The target is a bacterial protein containing a HicB-like antitoxin domain.

Target sequence: MKKEQFTVYIEQDEDGMFIGSIPAVPSCHAEGKTQVEMLKNLDEVLELCLRNVNKKEIMKTKFIGIQNLEFSHA

Starting antibody Fv, with heavy (HC) and light (LC) chains each numbered sequentially: VH: EVQLVQSGAEVKKPGSSVKVSCKASGYIDSYSRMHWVRQAPGQGLEWIGEIRLRSGIANYNQKFKDRATLTVDKSTSTAYMELSSLRSEDTAVYYCARFPFGGGSLARLDIWGQGTLVTVSS VL: DIQMTQSPSSVSASVGDRVTITCKASQGVAIWRAWYQQKPGKSPKLLIYAAIYLQSGVPSRFSDSGSGTDFTLTISSLQPEDFATYFCQQHLSLPYTFGGGTKVEIK

This is the structural model for those sequences.
Amino acid sequence: MKKEQFTVYIEQDEDGMFIGSIPAVPSCHAEGKTQVEMLKNLDEVLELCLRNVNKKEIMKTKFIGIQNLEFSHA
Amino acid sequence: EVQLVQSGAEVKKPGSSVKVSCKASGYIDSYSRMHWVRQAPGQGLEWIGEIRLRSGIANYNQKFKDRATLTVDKSTSTAYMELSSLRSEDTAVYYCARFPFGGGSLARLDIWGQGTLVTVSS
Amino acid sequence: DIQMTQSPSSVSASVGDRVTITCKASQGVAIWRAWYQQKPGKSPKLLIYAAIYLQSGVPSRFSDSGSGTDFTLTISSLQPEDFATYFCQQHLSLPYTFGGGTKVEIK
Repeated sequence: MKKEQFTVYIEQDEDGMFIGSIPAVPSCHAEGKTQVEMLKNLDEVLELCLRNVNKKEIMKTKFIGIQNLEFSHA
Repeated sequence: EVQLVQSGAEVKKPGSSVKVSCKASGYIDSYSRMHWVRQAPGQGLEWIGEIRLRSGIANYNQKFKDRATLTVDKSTSTAYMELSSLRSEDTAVYYCARFPFGGGSLARLDIWGQGTLVTVSS
Repeated sequence: DIQMTQSPSSVSASVGDRVTITCKASQGVAIWRAWYQQKPGKSPKLLIYAAIYLQSGVPSRFSDSGSGTDFTLTISSLQPEDFATYFCQQHLSLPYTFGGGTKVEIK
């Protein structure tokens, strides 16, 4: 059985709210008081977003990795 | 069940300020946000801004950023919207509305206050 | 800012009619859209959120269809209590913006 994987980018805001987004899926994001809650909410949002898009278009890209880029302010 | 009760109607002169209150009766999750929306007579809805009930951090429509101030008093469960340098075109009904934290990030304005008419006239 | 263009500005209809109200977003909003009903002298009331969910207590005759840029509120069989003004809203990005409204009137 094949499983589809989506990379989740996770942040935490000033309220301590966890924010997750899926870069491969347009406008797909969710929040939660815990990472577990955020991921549960994101799963619901992902299902809704996938119903409204062409899956072939969103599966065009392949996750390779994450790299930090340092930017200096003068 | 939550109700949002706003302060009463106000008549203001141009150049003055108004502060509208919005008191929550009942439980509101602290991760909820309070939104402020206005409606001029016979017109549509215009978003002013939002405030996070937990942190007090506000985001504003750029149109109002220099004149609007959103605050929250956690001890009284009351949100406030202050609009300064009032003009006649600020005459409108001002609403508070809850953006709940429930169902995750499925944002909505599900509970609205009754509205506060602010009339700006000489 | 995401502009929300709503049409028509008014509709004359009879009880039992099917009514459609269209909203066009200047950028795709995906599921991050909602519909509100407002009766004269009253606060707006949430009808539909996240493109698919009916708010509690909202009858099933109300529905949303379409895409993230072009979507429609449908009232399948208009009832006397449905004569009101309807607004679409996007909440994908700040500032949140509303359509100009559609007044549904008695024919």

Nothing here rests on measurement; all structures and outcomes are predicted.

Q: Is a variant with HC S to F at position 105, LC I to L at 31 and LC Y to D at 53 affinity-enhancing, affinity-reducing or affinity-neutral?

A: Affinity-reducing, as modelled, so the start remains the reference. Originally, HC S105 and LC I31 rest against target A30 and L48, and LC Y53 hydrogen-bonds to target E44. The variant cannot be placed reliably, but aspartate might repel that glutamate.

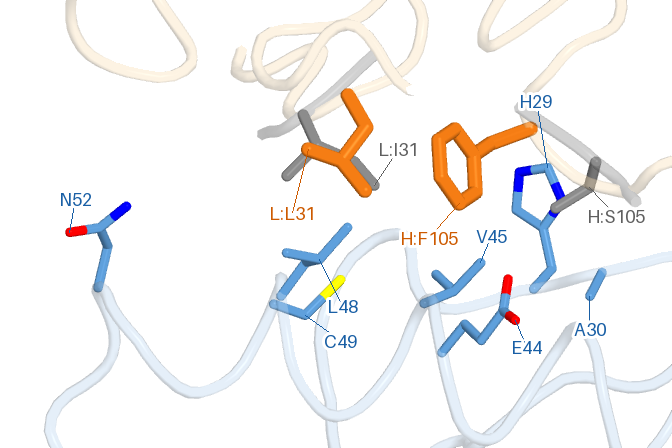
LC I to L at 31 and HC S to F at 105 (old gray, new orange), with target A30 and L48 (blue). Throughout, dashed lines are the polar contacts of just the one model drawn; the text follows the consensus of the predictions, so the two can differ.

Q: How do HC Y to W at position 31, HC R to Y at 54 and LC W to Q at 32 alter the interaction?

A: The predicted interaction is diminished. In the reference, HC Y31 lies against target D15, M17 and K33, while HC R54 and LC W32 hydrogen-bond to the target backbone at D15 and S27. Their replacements' contacts are uncertain.

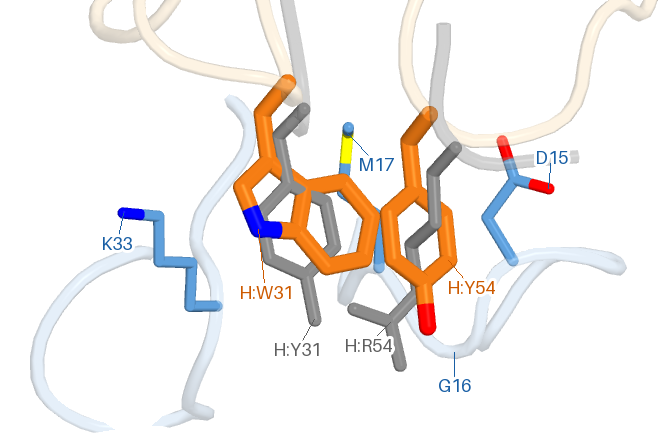
HC Y to W at 31 and R to Y at 54, with target D15, M17 and K33.

Q: What do HC R to Y at position 54, G to S at 103 and L to D at 106 do to binding?

A: They greatly impair predicted binding. No dependable structure emerges, but HC L106 sits near target E44, V45 and L48, an acidic and greasy patch that probably disfavors aspartate.

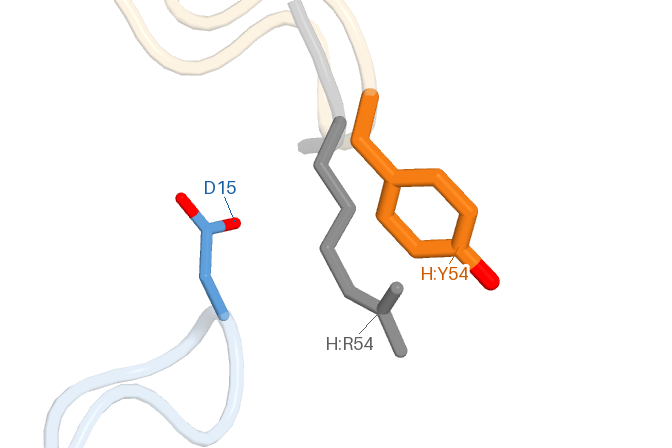
HC R to Y at 54, overlaid on the reference pose, with target D15.

Q: Should HC I to R at position 57, HC F to V at 101 and LC I to V at 52 make binding worse?

A: No, it is expected to improve, and this becomes the reference. HC R57 keeps isoleucine's packing against target E14 and adds a salt bridge. HC V101 retains only target M17 from phenylalanine's broad footprint, while LC V52 settles against target L48. The charge pairing plausibly helps, though no edit is tested alone.

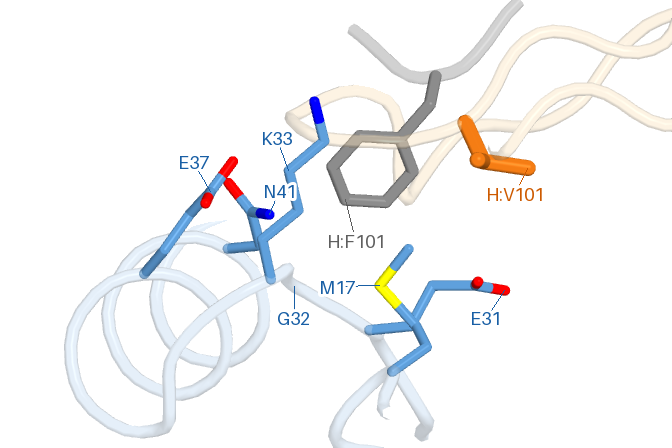
HC F to V at 101, with target M17, E31 and K33.

Q: Could HC G to D at position 103, HC S to G at 105 and LC W to Y at 32 give a tighter hold?

A: No, the modelled hold is looser. HC 103 loses its backbone hydrogen bonds to target E37 and N41, and HC 105 its packing. LC Y32 gains a backbone bond with target H29 but no longer covers target V45 as the larger tryptophan does.

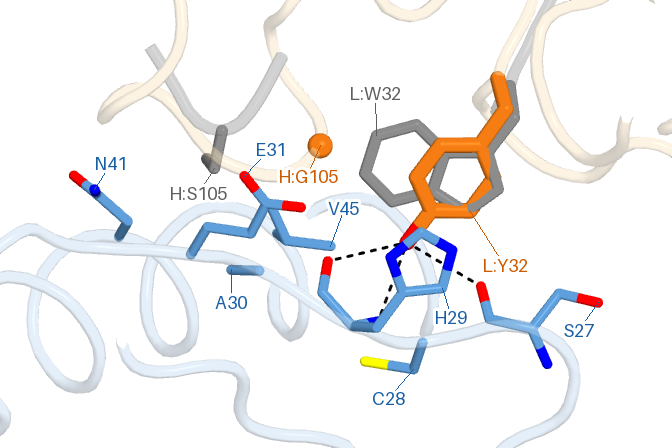
LC W to Y at 32 and HC S to G at 105, with target S27, H29 and A30.

Q: How would you categorise HC D to T at position 29, R to K at 33 and G to L at 102?

A: Strongly affinity-reducing, by prediction. HC D29 and R33 form salt bridges with target K33 and E31. Threonine lacks the charge and lysine has less reach, although the new arrangement is unresolved.

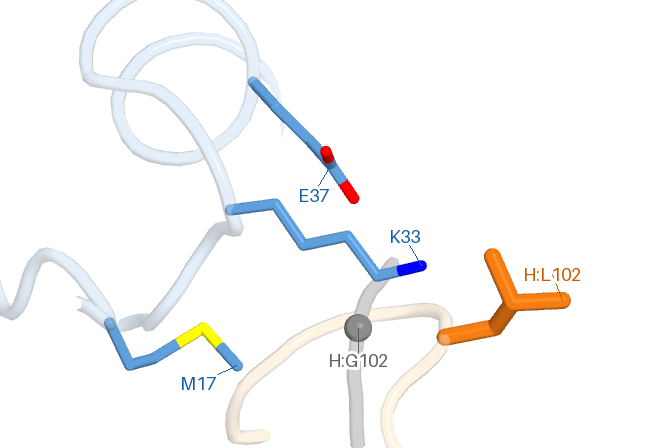
HC G to L at 102, with target M17, K33 and E37.

Q: How does the interaction change with HC R to K at position 52, LC A to Y at 30 and LC Y to K at 53?

A: The computed interaction is enhanced, making this the reference. LC K53 turns a hydrogen bond with target E44 into a salt bridge, and LC Y30 reaches target P26. HC K52 still pairs with target D13 and E14 but releases D15. Elsewhere, HC S105 gains hydrogen bonds to target H29.

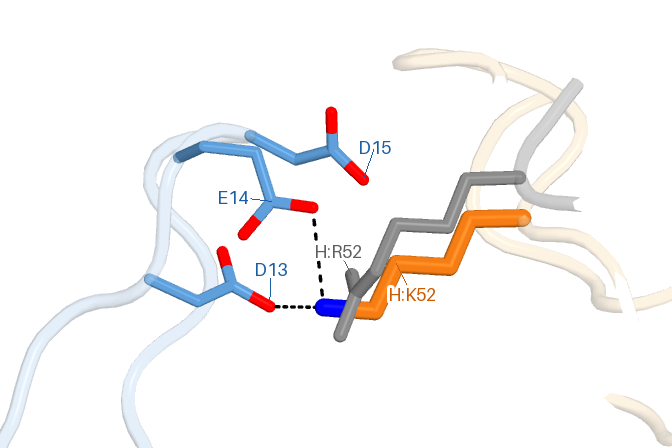
HC R to K at 52, with target D13, E14 and D15.

Q: What happens to binding with HC V to L at position 101, G to R at 102 and S to R at 105?

A: Predicted binding is impaired. HC L101 and R102 meet target M17 and E31, but HC R105 forfeits serine's hydrogen bonds to target S27 and H29. Arginine may be too large there.

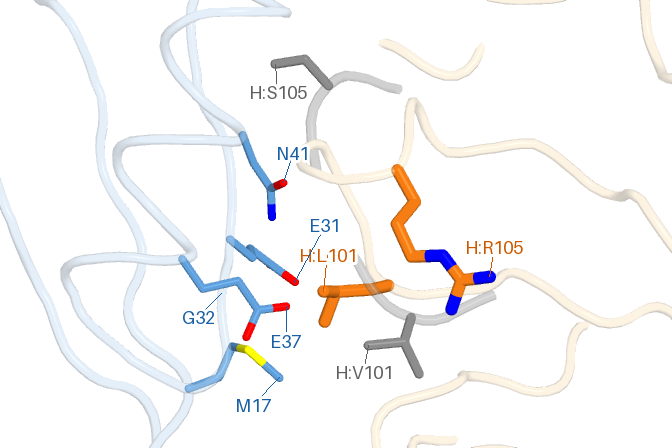
HC S to R at 105 and V to L at 101, with target M17 and E31, the old binder overlaid on the new pose.

Q: Should a variant with HC R to Y at position 33, HC S to N at 55 and LC K to R at 53 bind worse than the reference?

A: Yes, it is predicted to bind far worse. The original residues engage target E31, E14 and E44, respectively. Without a trustworthy pose, the cause stays open.

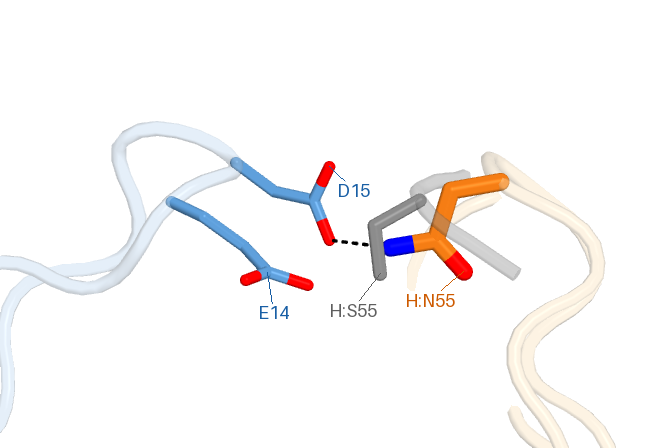
HC S to N at 55, with target E14 and D15.

Q: Could HC D to T at position 29, Y to K at 31 and L to V at 106 tighten the hold?

A: No, a much looser hold is expected. The geometry is uncertain, but target K33 would lose its acidic partner and face a lysine instead of an aromatic ring, possibly causing repulsion. Valine might also miss target V45, which HC L106 touches.

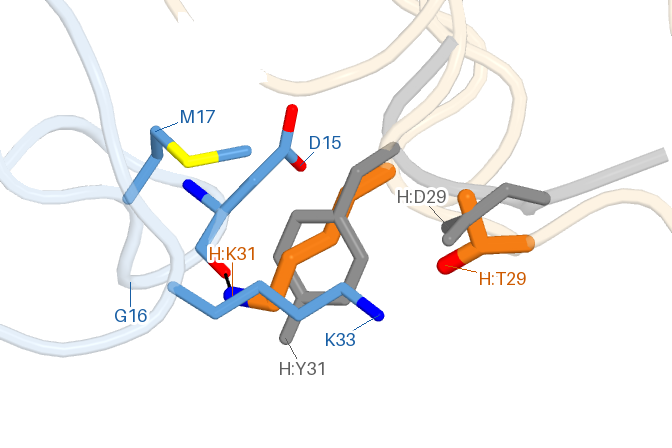
HC Y to K at 31 and D to T at 29, with target D15, M17 and K33.

Q: Which affinity category fits HC K to R at position 52, HC R to K at 54 and LC Y to G at 30?

A: Roughly affinity-neutral, as computed, so the reference stays. HC R52 shifts a salt bridge from target E14 to D15, whose backbone HC K54 hydrogen-bonds. LC G30 gives up target P26, and HC S105 lets go of target H29. Gains and losses may cancel.

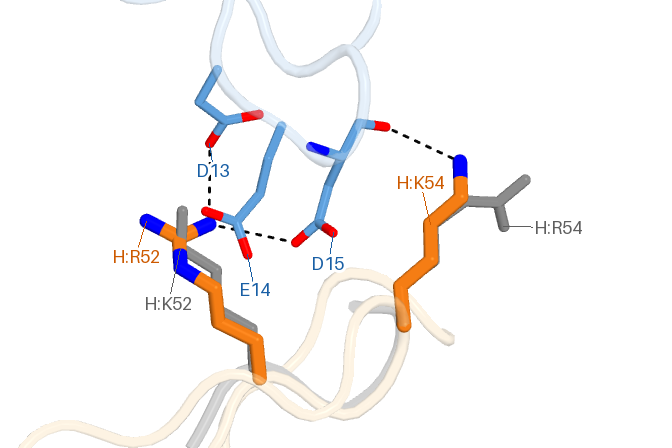
HC K to R at 52 and R to K at 54, with target D13, E14 and D15.

Q: How do HC K to R at position 52, HC A to P at 107 and LC H to Y at 91 affect the interaction?

A: The modelled interaction is enhanced, and this becomes the reference. HC R52 again pairs with target D13 and D15, HC P107 only grazes target E31, and LC Y91 makes no lasting contact. HC V101 gains packing and HC G103 a backbone bond to target E37, while HC R33 loses its salt bridge. Proline may shape the loop, but the contacts leave the cause unclear.

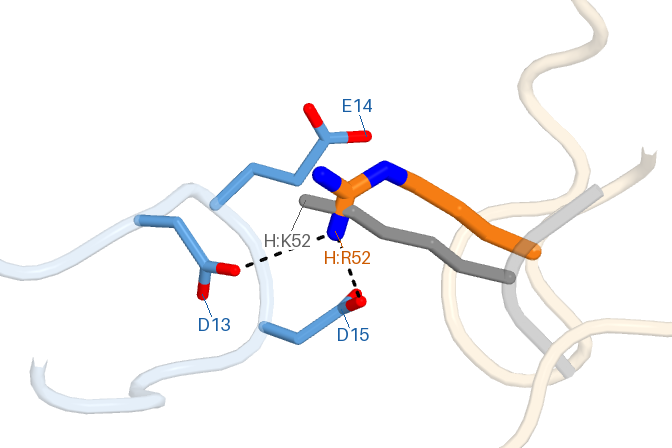
HC K to R at 52, with target D13, E14 and D15.

Q: What do HC R to N at position 57, HC V to F at 101 and LC W to L at 32 do to binding?

A: They severely impair predicted binding. No reliable complex results, but asparagine cannot form a salt bridge with target E14, and leucine lacks tryptophan's hydrogen-bond donor for the target S27 backbone.

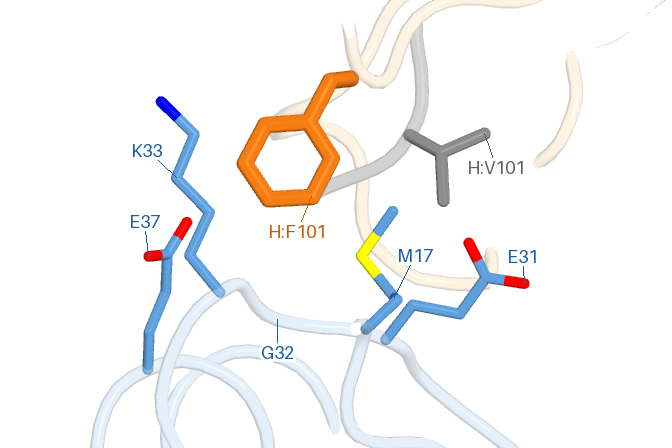
HC V to F at 101, with target M17, E31 and K33.

Q: Should binding be worse with HC V to Y at position 101, HC G to S at 103 and LC W to Y at 32?

A: Yes, far worse, by prediction. HC Y101 adds hydrogen bonds to target K33 and E37, but HC S103 loses glycine's bonds to target E37 and N41, and LC Y32 leaves target V45. Those losses may outweigh the additions.

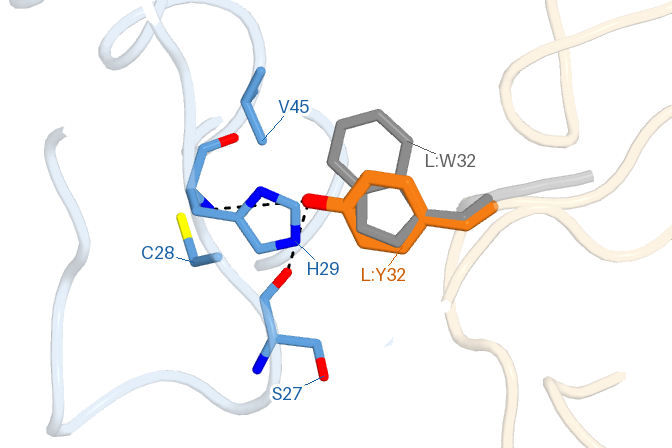
LC W to Y at 32, with target S27, H29 and V45.

Q: Could HC L to I at position 106, LC Y to H at 30 and LC V to P at 52 strengthen the hold?

A: No, the computed hold is looser. HC I106 still touches target E44 and V45, LC H30 still meets target P26 and S27, and LC P52 stays peripheral, so the contacts do not explain the decline.

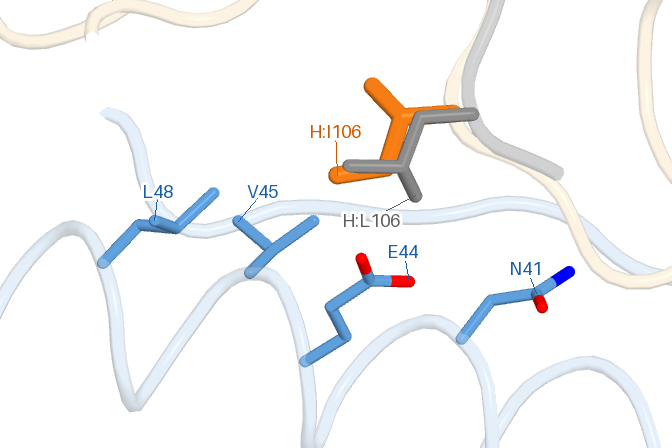
HC L to I at 106, with target E44, V45 and L48.

The best design carries HC R57, V101 and P107 with LC Y30, V52, K53 and Y91. It is predicted to bind far better than the start, with moderate confidence in its interface.

Its sequence: VH: EVQLVQSGAEVKKPGSSVKVSCKASGYIDSYSRMHWVRQAPGQGLEWIGEIRLRSGRANYNQKFKDRATLTVDKSTSTAYMELSSLRSEDTAVYYCARFPVGGGSLPRLDIWGQGTLVTVSS VL: DIQMTQSPSSVSASVGDRVTITCKASQGVYIWRAWYQQKPGKSPKLLIYAAVKLQSGVPSRFSDSGSGTDFTLTISSLQPEDFATYFCQQYLSLPYTFGGGTKVEIK

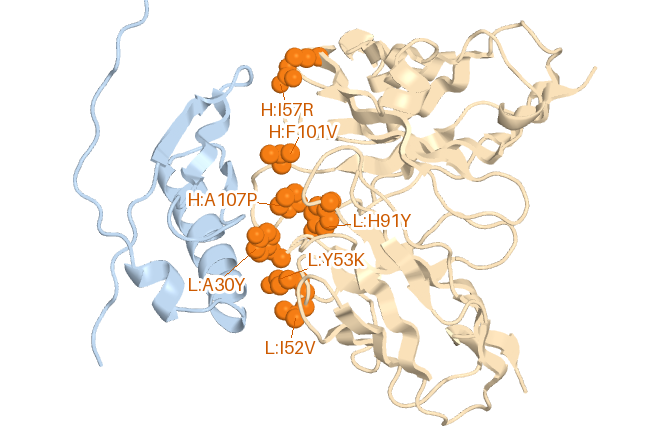
The final complex, target pale blue and binder pale orange, with side chains differing from the start as orange spheres.

The predictions favor complementary charges: basic HC 52 and HC R57 at target D13 to D15, LC K53 at target E44, and HC D29 at target K33. They favor aromatics at HC Y31 against target M17, LC Y30 against target P26 and LC W32 against target H29 and V45. In the HC loop, they prefer compact V101, glycines at 102 and 103, small S105 and hydrophobic L106. Because edits come in groups, these preferences are inferences, but they argue against enlarging HC 101 to 103 or 105, replacing LC W32, or placing acids near target E44.